The target is a bacterial acylphosphatase, with the sequence: MNEDIYAVNLYVSGRVQGVGFRFYTVRVAKRFGITGWVRNLYDGRVEIYAEGRKPNVQGFIEEIKVGPPSAHVSNVVEHWKKIPKHHFGDFSITF

The starting minibinder has the sequence: LKEQIESLERKMRPLLRKGLEILKRWEENGDGFDPSDPEFARLYRRFDAYLDRWQALKRIEAQ

All structures and binding outcomes here are computed predictions, not measurements.

## Mutant 1: F33->L

The starting design is the first reference. Its loop residue F33 rests against the target's F23, Y24, R27 and P68, and F33->L trades that aromatic ring for a smaller aliphatic side chain. The predicted effect is strongly negative, and F33 stays. The mutant cannot be placed reliably on the target, so it has no contacts to interpret, but the ring may be an anchor that leucine cannot replace.

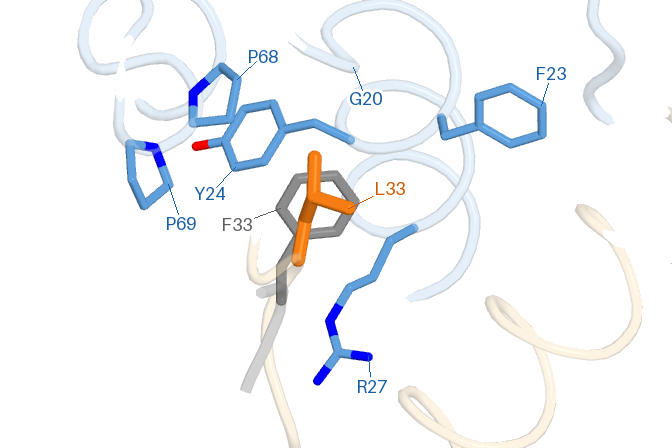
F33->L laid onto the reference's pose, with the old side chain gray, the new one orange, and target residues G20, F23, Y24, R27, P68 and P69 blue. Each close-up shows one of several predicted models, with close polar atoms joined by dashes; the discussion ignores those that don't recur across predictions.

## Mutant 2: D48->N

D48, on the binder's second helix, forms a salt bridge with the target's R22. D48->N keeps the shape and removes the charge. This mutant is predicted to bind more weakly and is set aside. Its position on the target is also uncertain, but with so little changed in size, the missing negative charge is the likely cause.

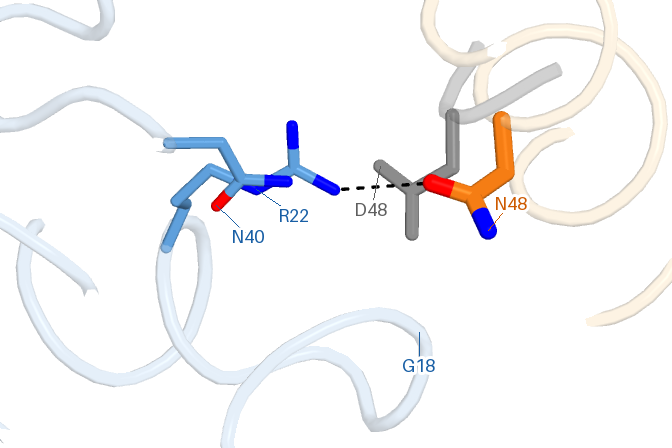
D48->N beside target residues G18, R22 and N40.

## Mutant 3: Y44->N

Y44->N puts a small polar residue on the second helix, where tyrosine lies against the target's G18, V19 and G20 loop and the nearby F23. The modelled interface improves greatly, and this mutant becomes the reference.

N44 only grazes those residues and the target's R22. Elsewhere, binder E9 meets target F95, binder E27 forms a salt bridge with target K30, and binder F33 reaches target G20, while binder F47 leaves target I93. Plausibly the bulky ring keeps the rest of the binder from settling: a residue can touch the target extensively and still be in the way.

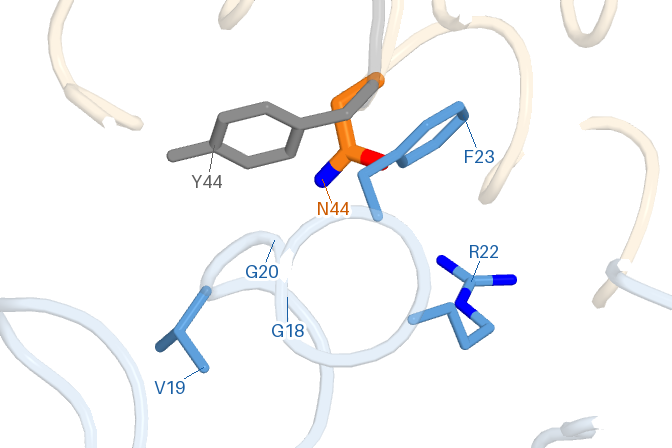
Y44->N with the target's G18, V19, G20, R22 and F23.

## Mutant 4: E9->D

E9, on the binder's first helix, now touches the target's F95, and E9->D shortens it while keeping its charge. Predicted binding is essentially unchanged, so the reference keeps E9. Aspartate still reaches F95, suggesting that the exact length matters little.

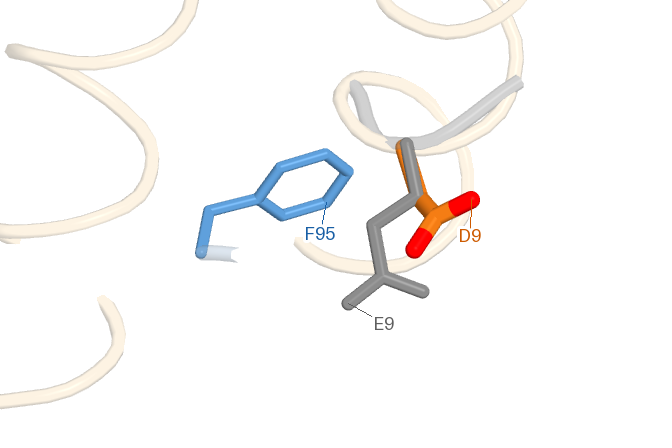
E9->D next to the target's F95.

## Mutant 5: F47->V

F47->V shrinks a second-helix residue that leans on the target's R22 and F95. The modelled interface deteriorates sharply, and the mutation is dropped. V47 loses F95 and scarcely reaches R22. The first helix adjusts too: L16 gains target F95, L20 loses target F23, and E27 switches its salt bridge from target K30 to R27. Valine is probably too short to fill the space between the arginine and the aromatic ring.

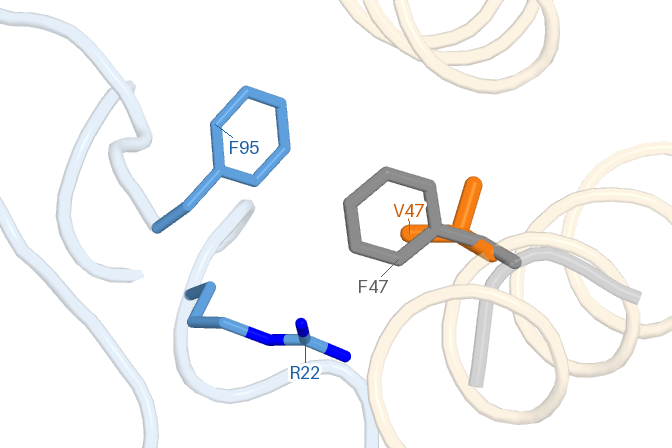
F47->V with target residues R22 and F95.

## Mutant 6: G19->L

The binder's G19, in the first helix, has no side chain and makes only faint contact with the target's F23. With G19->L, the binder is predicted to bind more tightly, and this becomes the reference, carrying both L19 and N44.

L19 sits against the F23 ring. Some contacts disappear, those of binder L20, P35 and F40 with target V26, P69 and G20 respectively. Covering more of a hydrophobic ring probably outweighs them, and leucine also favors a helix much more than glycine does.

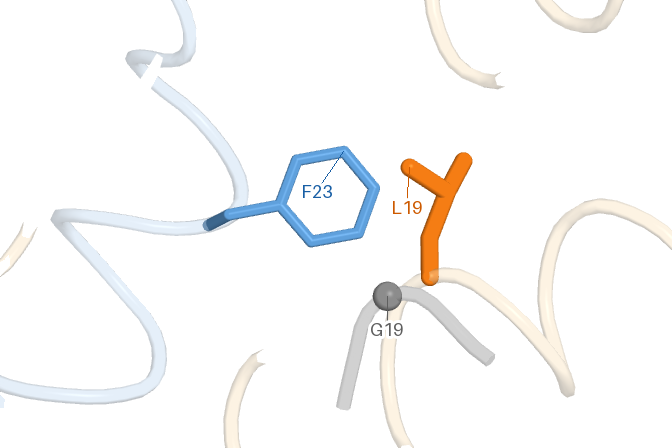
G19->L beside the target's F23.

## Mutant 7: L19->V

L19->V replaces the leucine now lying on the target's F23 with a shorter, beta-branched residue. The predicted effect is negative, and large, so L19 remains. V19 still touches F23, as binder N44 now does, while binder F33 loses target R27. These shifts do not clearly explain the size of the drop; valine's shorter reach and poorer fit in helices may contribute.

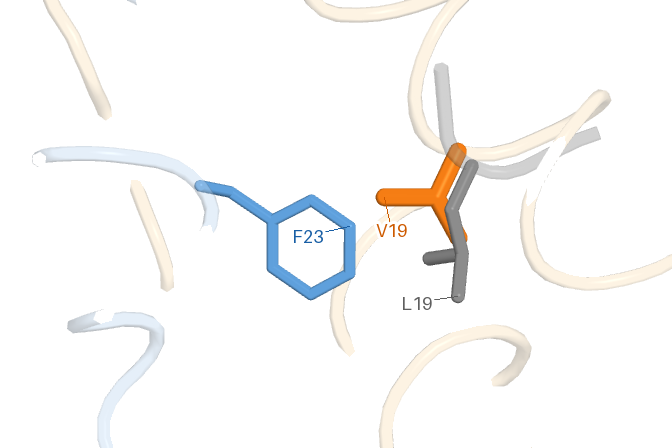
L19->V beside the target's F23.

## Mutant 8: E9->V

In the current reference, E9 only brushes the target's F95. E9->V makes this position hydrophobic. The predicted effect is neutral, and the mutation is not kept. V9 does rest on F95, and binder F47 gains contact with target R22, but added contacts evidently need not add predicted affinity.

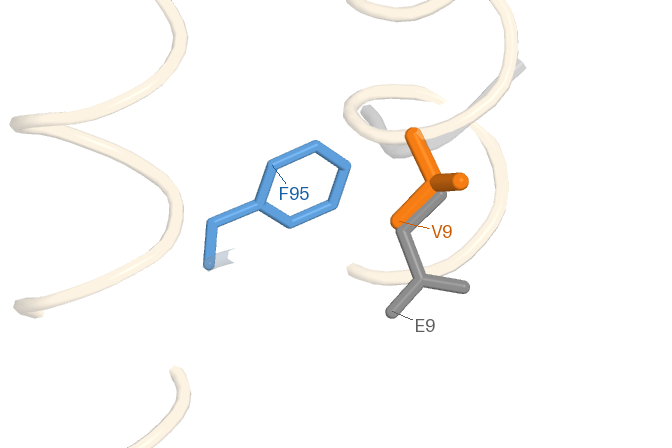
E9->V next to the target's F95.

## Mutant 9: E9->D

E9->D returns, this time in the reference containing L19, where the glutamate hardly reaches the target's F95. The modelled interface fares about the same, and E9 stays. D9 contacts F95, and binder F47 again meets target R22. With glutamate, aspartate and valine all comparable, position 9 appears peripheral.

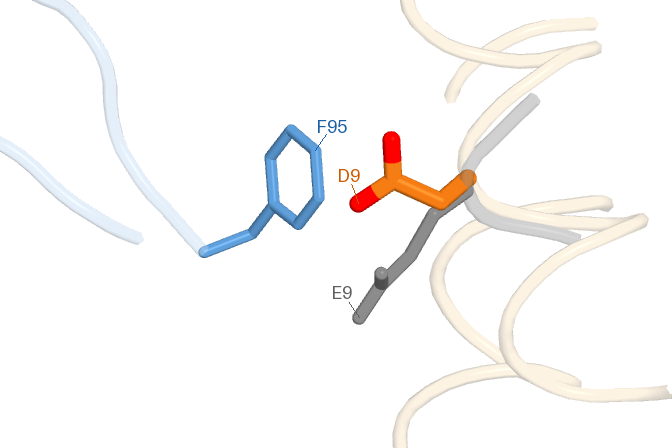
E9->D with the target's F95.

## Mutant 10: Q55->L

Q55, late in the second helix, hydrogen-bonds to the backbone of the target's N40 and lies against its Y42. Q55->L replaces the amide with a hydrocarbon. The mutant is predicted to bind far more weakly and is discarded. The binder adopts a different pose, with L55 against the target's Y24 and R31. Leucine's side chain cannot make the hydrogen bond, which may be what holds this end of the helix in register.

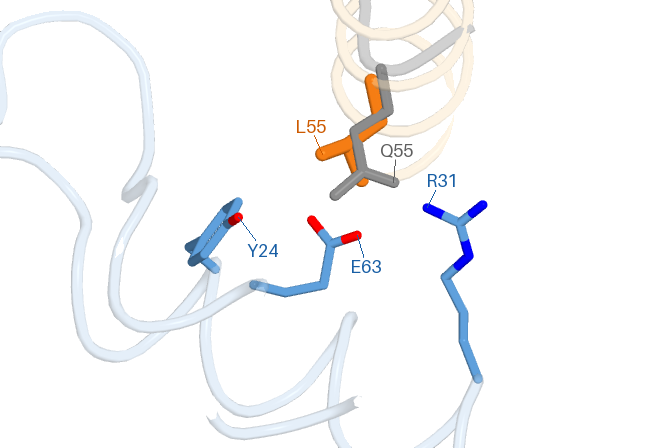
Q55->L with the reference binder laid onto the mutant's pose, showing target residues Y24, R31 and E63.

## Mutant 11: F33->Y

F33->Y adds a hydroxyl to the binder's loop ring, which now nestles among the target's G20, F23, Y24, R27 and P68. Predicted binding holds steady, and the reference retains F33. Y33 preserves all those contacts and adds a hydrogen bond to the G20 backbone. The ring seems to be what counts; the new bond may only repay the cost of taking the hydroxyl out of water.

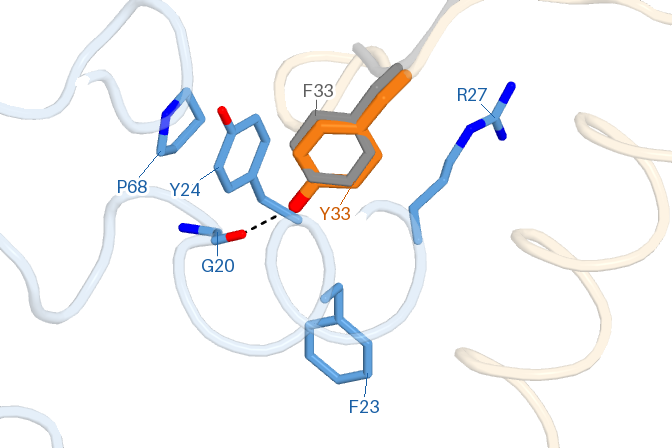
F33->Y among target residues G20, F23, Y24, R27 and P68.

## Mutant 12: L23->F

The binder's L23, in the first helix, contacts the target's F23 and V26. L23->F enlarges it. The modelled interface deteriorates markedly, so leucine stays.

The new ring keeps both partners and also reaches target R27. However, binder L16 comes away from target F23, and binder E27 leaves target K30 for a salt bridge with R27. The extra bulk probably displaces its neighbors along the helix.

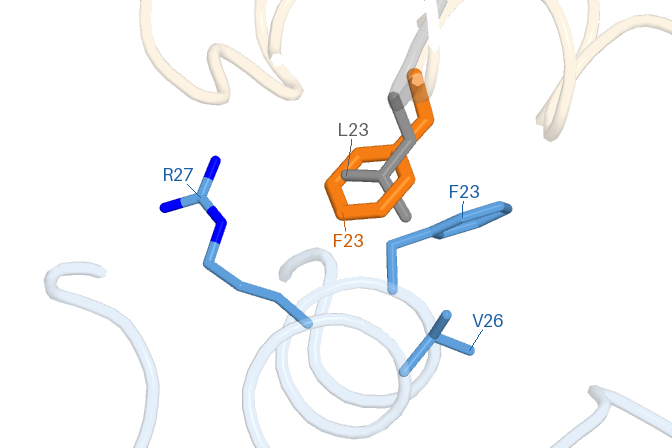
The binder's L23->F with the target's F23, V26 and R27.

## Mutant 13: F33->I

F33->I puts a branched aliphatic residue in place of the ring that touches the target's G20, F23, Y24, R27 and P68. The predicted effect is strongly negative, leaving the reference as it is. I33 keeps F23, Y24 and R27 but misses G20 and P68. Binder L23 gains a backbone hydrogen bond with target R27, while binder L16 and L51 lose target F23 and F95 respectively. Together with the leucine result, this suggests that the site needs the breadth of a flat ring.

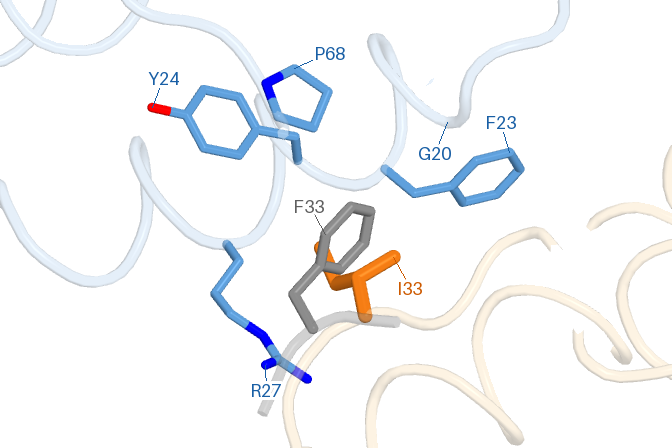
F33->I among target residues G20, F23, Y24, R27 and P68.

## Mutant 14: N44->F

The binder's N44 lies just within reach of the target's G20, R22 and F23. N44->F makes it large and hydrophobic. This mutant is predicted to bind much more weakly and is not carried forward. No dependable binding arrangement emerges, so contacts cannot give the reason. The result does agree with the earlier gain on removing tyrosine: an aromatic ring seems to crowd this stretch of the target.

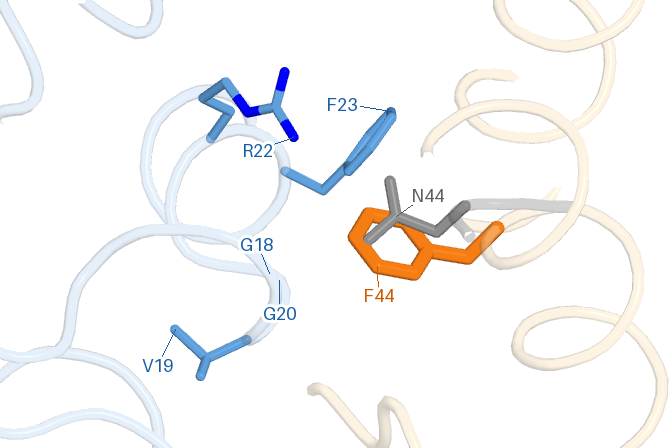
N44->F with the target's G18, V19, G20, R22 and F23.

## Mutant 15: N44->E

N44->E gives the same position, with its light touch on the target's G20, R22 and F23, a longer, negatively charged side chain. The predicted effect is positive, and the mutant becomes the reference, with E44 alongside L19.

E44 lies against target G18, hydrogen-bonds to the backbone of G20 and forms a salt bridge with R22. Binder F40 and F47 also gain contact with target G20 and R22 respectively. Glutamate is probably slim enough to fit where rings crowd, and its carboxylate suits both a backbone NH group and a neighboring arginine.

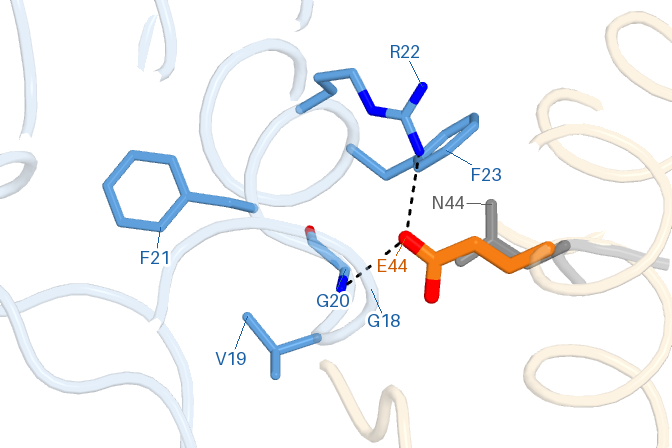
N44->E with the target's G18, V19, G20, F21, R22 and F23.

## Mutant 16: F33->W

F33->W places a larger aromatic group in the binder's loop, where phenylalanine meets the target's G20, F23, Y24, R27 and P68. The modelled interface deteriorates, and F33 is retained. W33 loses G20 but keeps the others, and binder E44 gains contact with target F23. Tryptophan may be too large to seat itself as phenylalanine and tyrosine do.

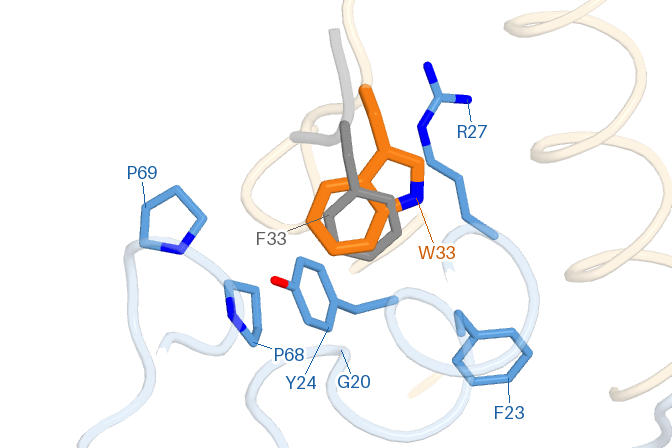
F33->W among target residues G20, F23, Y24, R27, P68 and P69.

## What the predictions favor

The best design is mutant 15, which differs from the start by G19->L and Y44->E. It is predicted to bind far more tightly than the starting design, and its interface is modelled with confidence.

Its sequence is: LKEQIESLERKMRPLLRKLLEILKRWEENGDGFDPSDPEFARLERRFDAYLDRWQALKRIEAQ

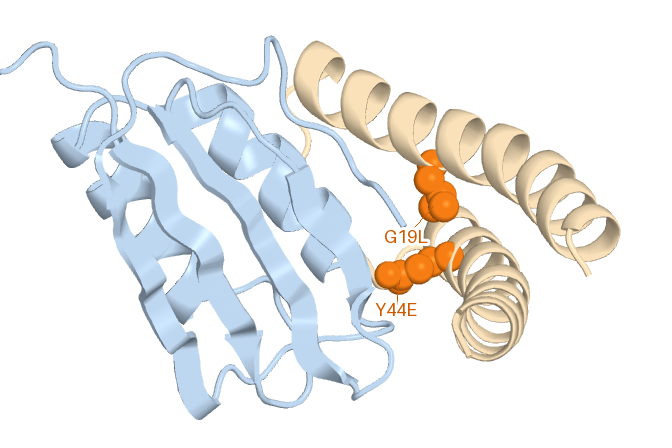
The whole final complex, with the target pale blue, the binder pale orange, and the side chains from G19->L and Y44->E as orange spheres.

The predictions favor hydrophobic cover over the target's F23 and F95. Binder L16, L19, L20, L23, F33 and F40 surround the former, and binder M12, F47, L51 and W54 gather around the latter. Shape matters as well: binder position 19 prefers leucine to glycine or valine, 23 prefers leucine to phenylalanine, and 47 prefers phenylalanine to valine. Position 33 wants a single aromatic ring, either phenylalanine or tyrosine, whereas position 9 tolerates each residue tried.

They also favor well-placed polar groups. Acidic side chains at binder positions 44 and 48 pair with the target's R22, while binder E44 and Q55 hydrogen-bond to the target's backbone at G20 and N40. The binder changes to avoid are an aromatic ring at 44, loss of the charge at 48, a leucine in place of the amide at 55, and an aliphatic or oversized residue at 33.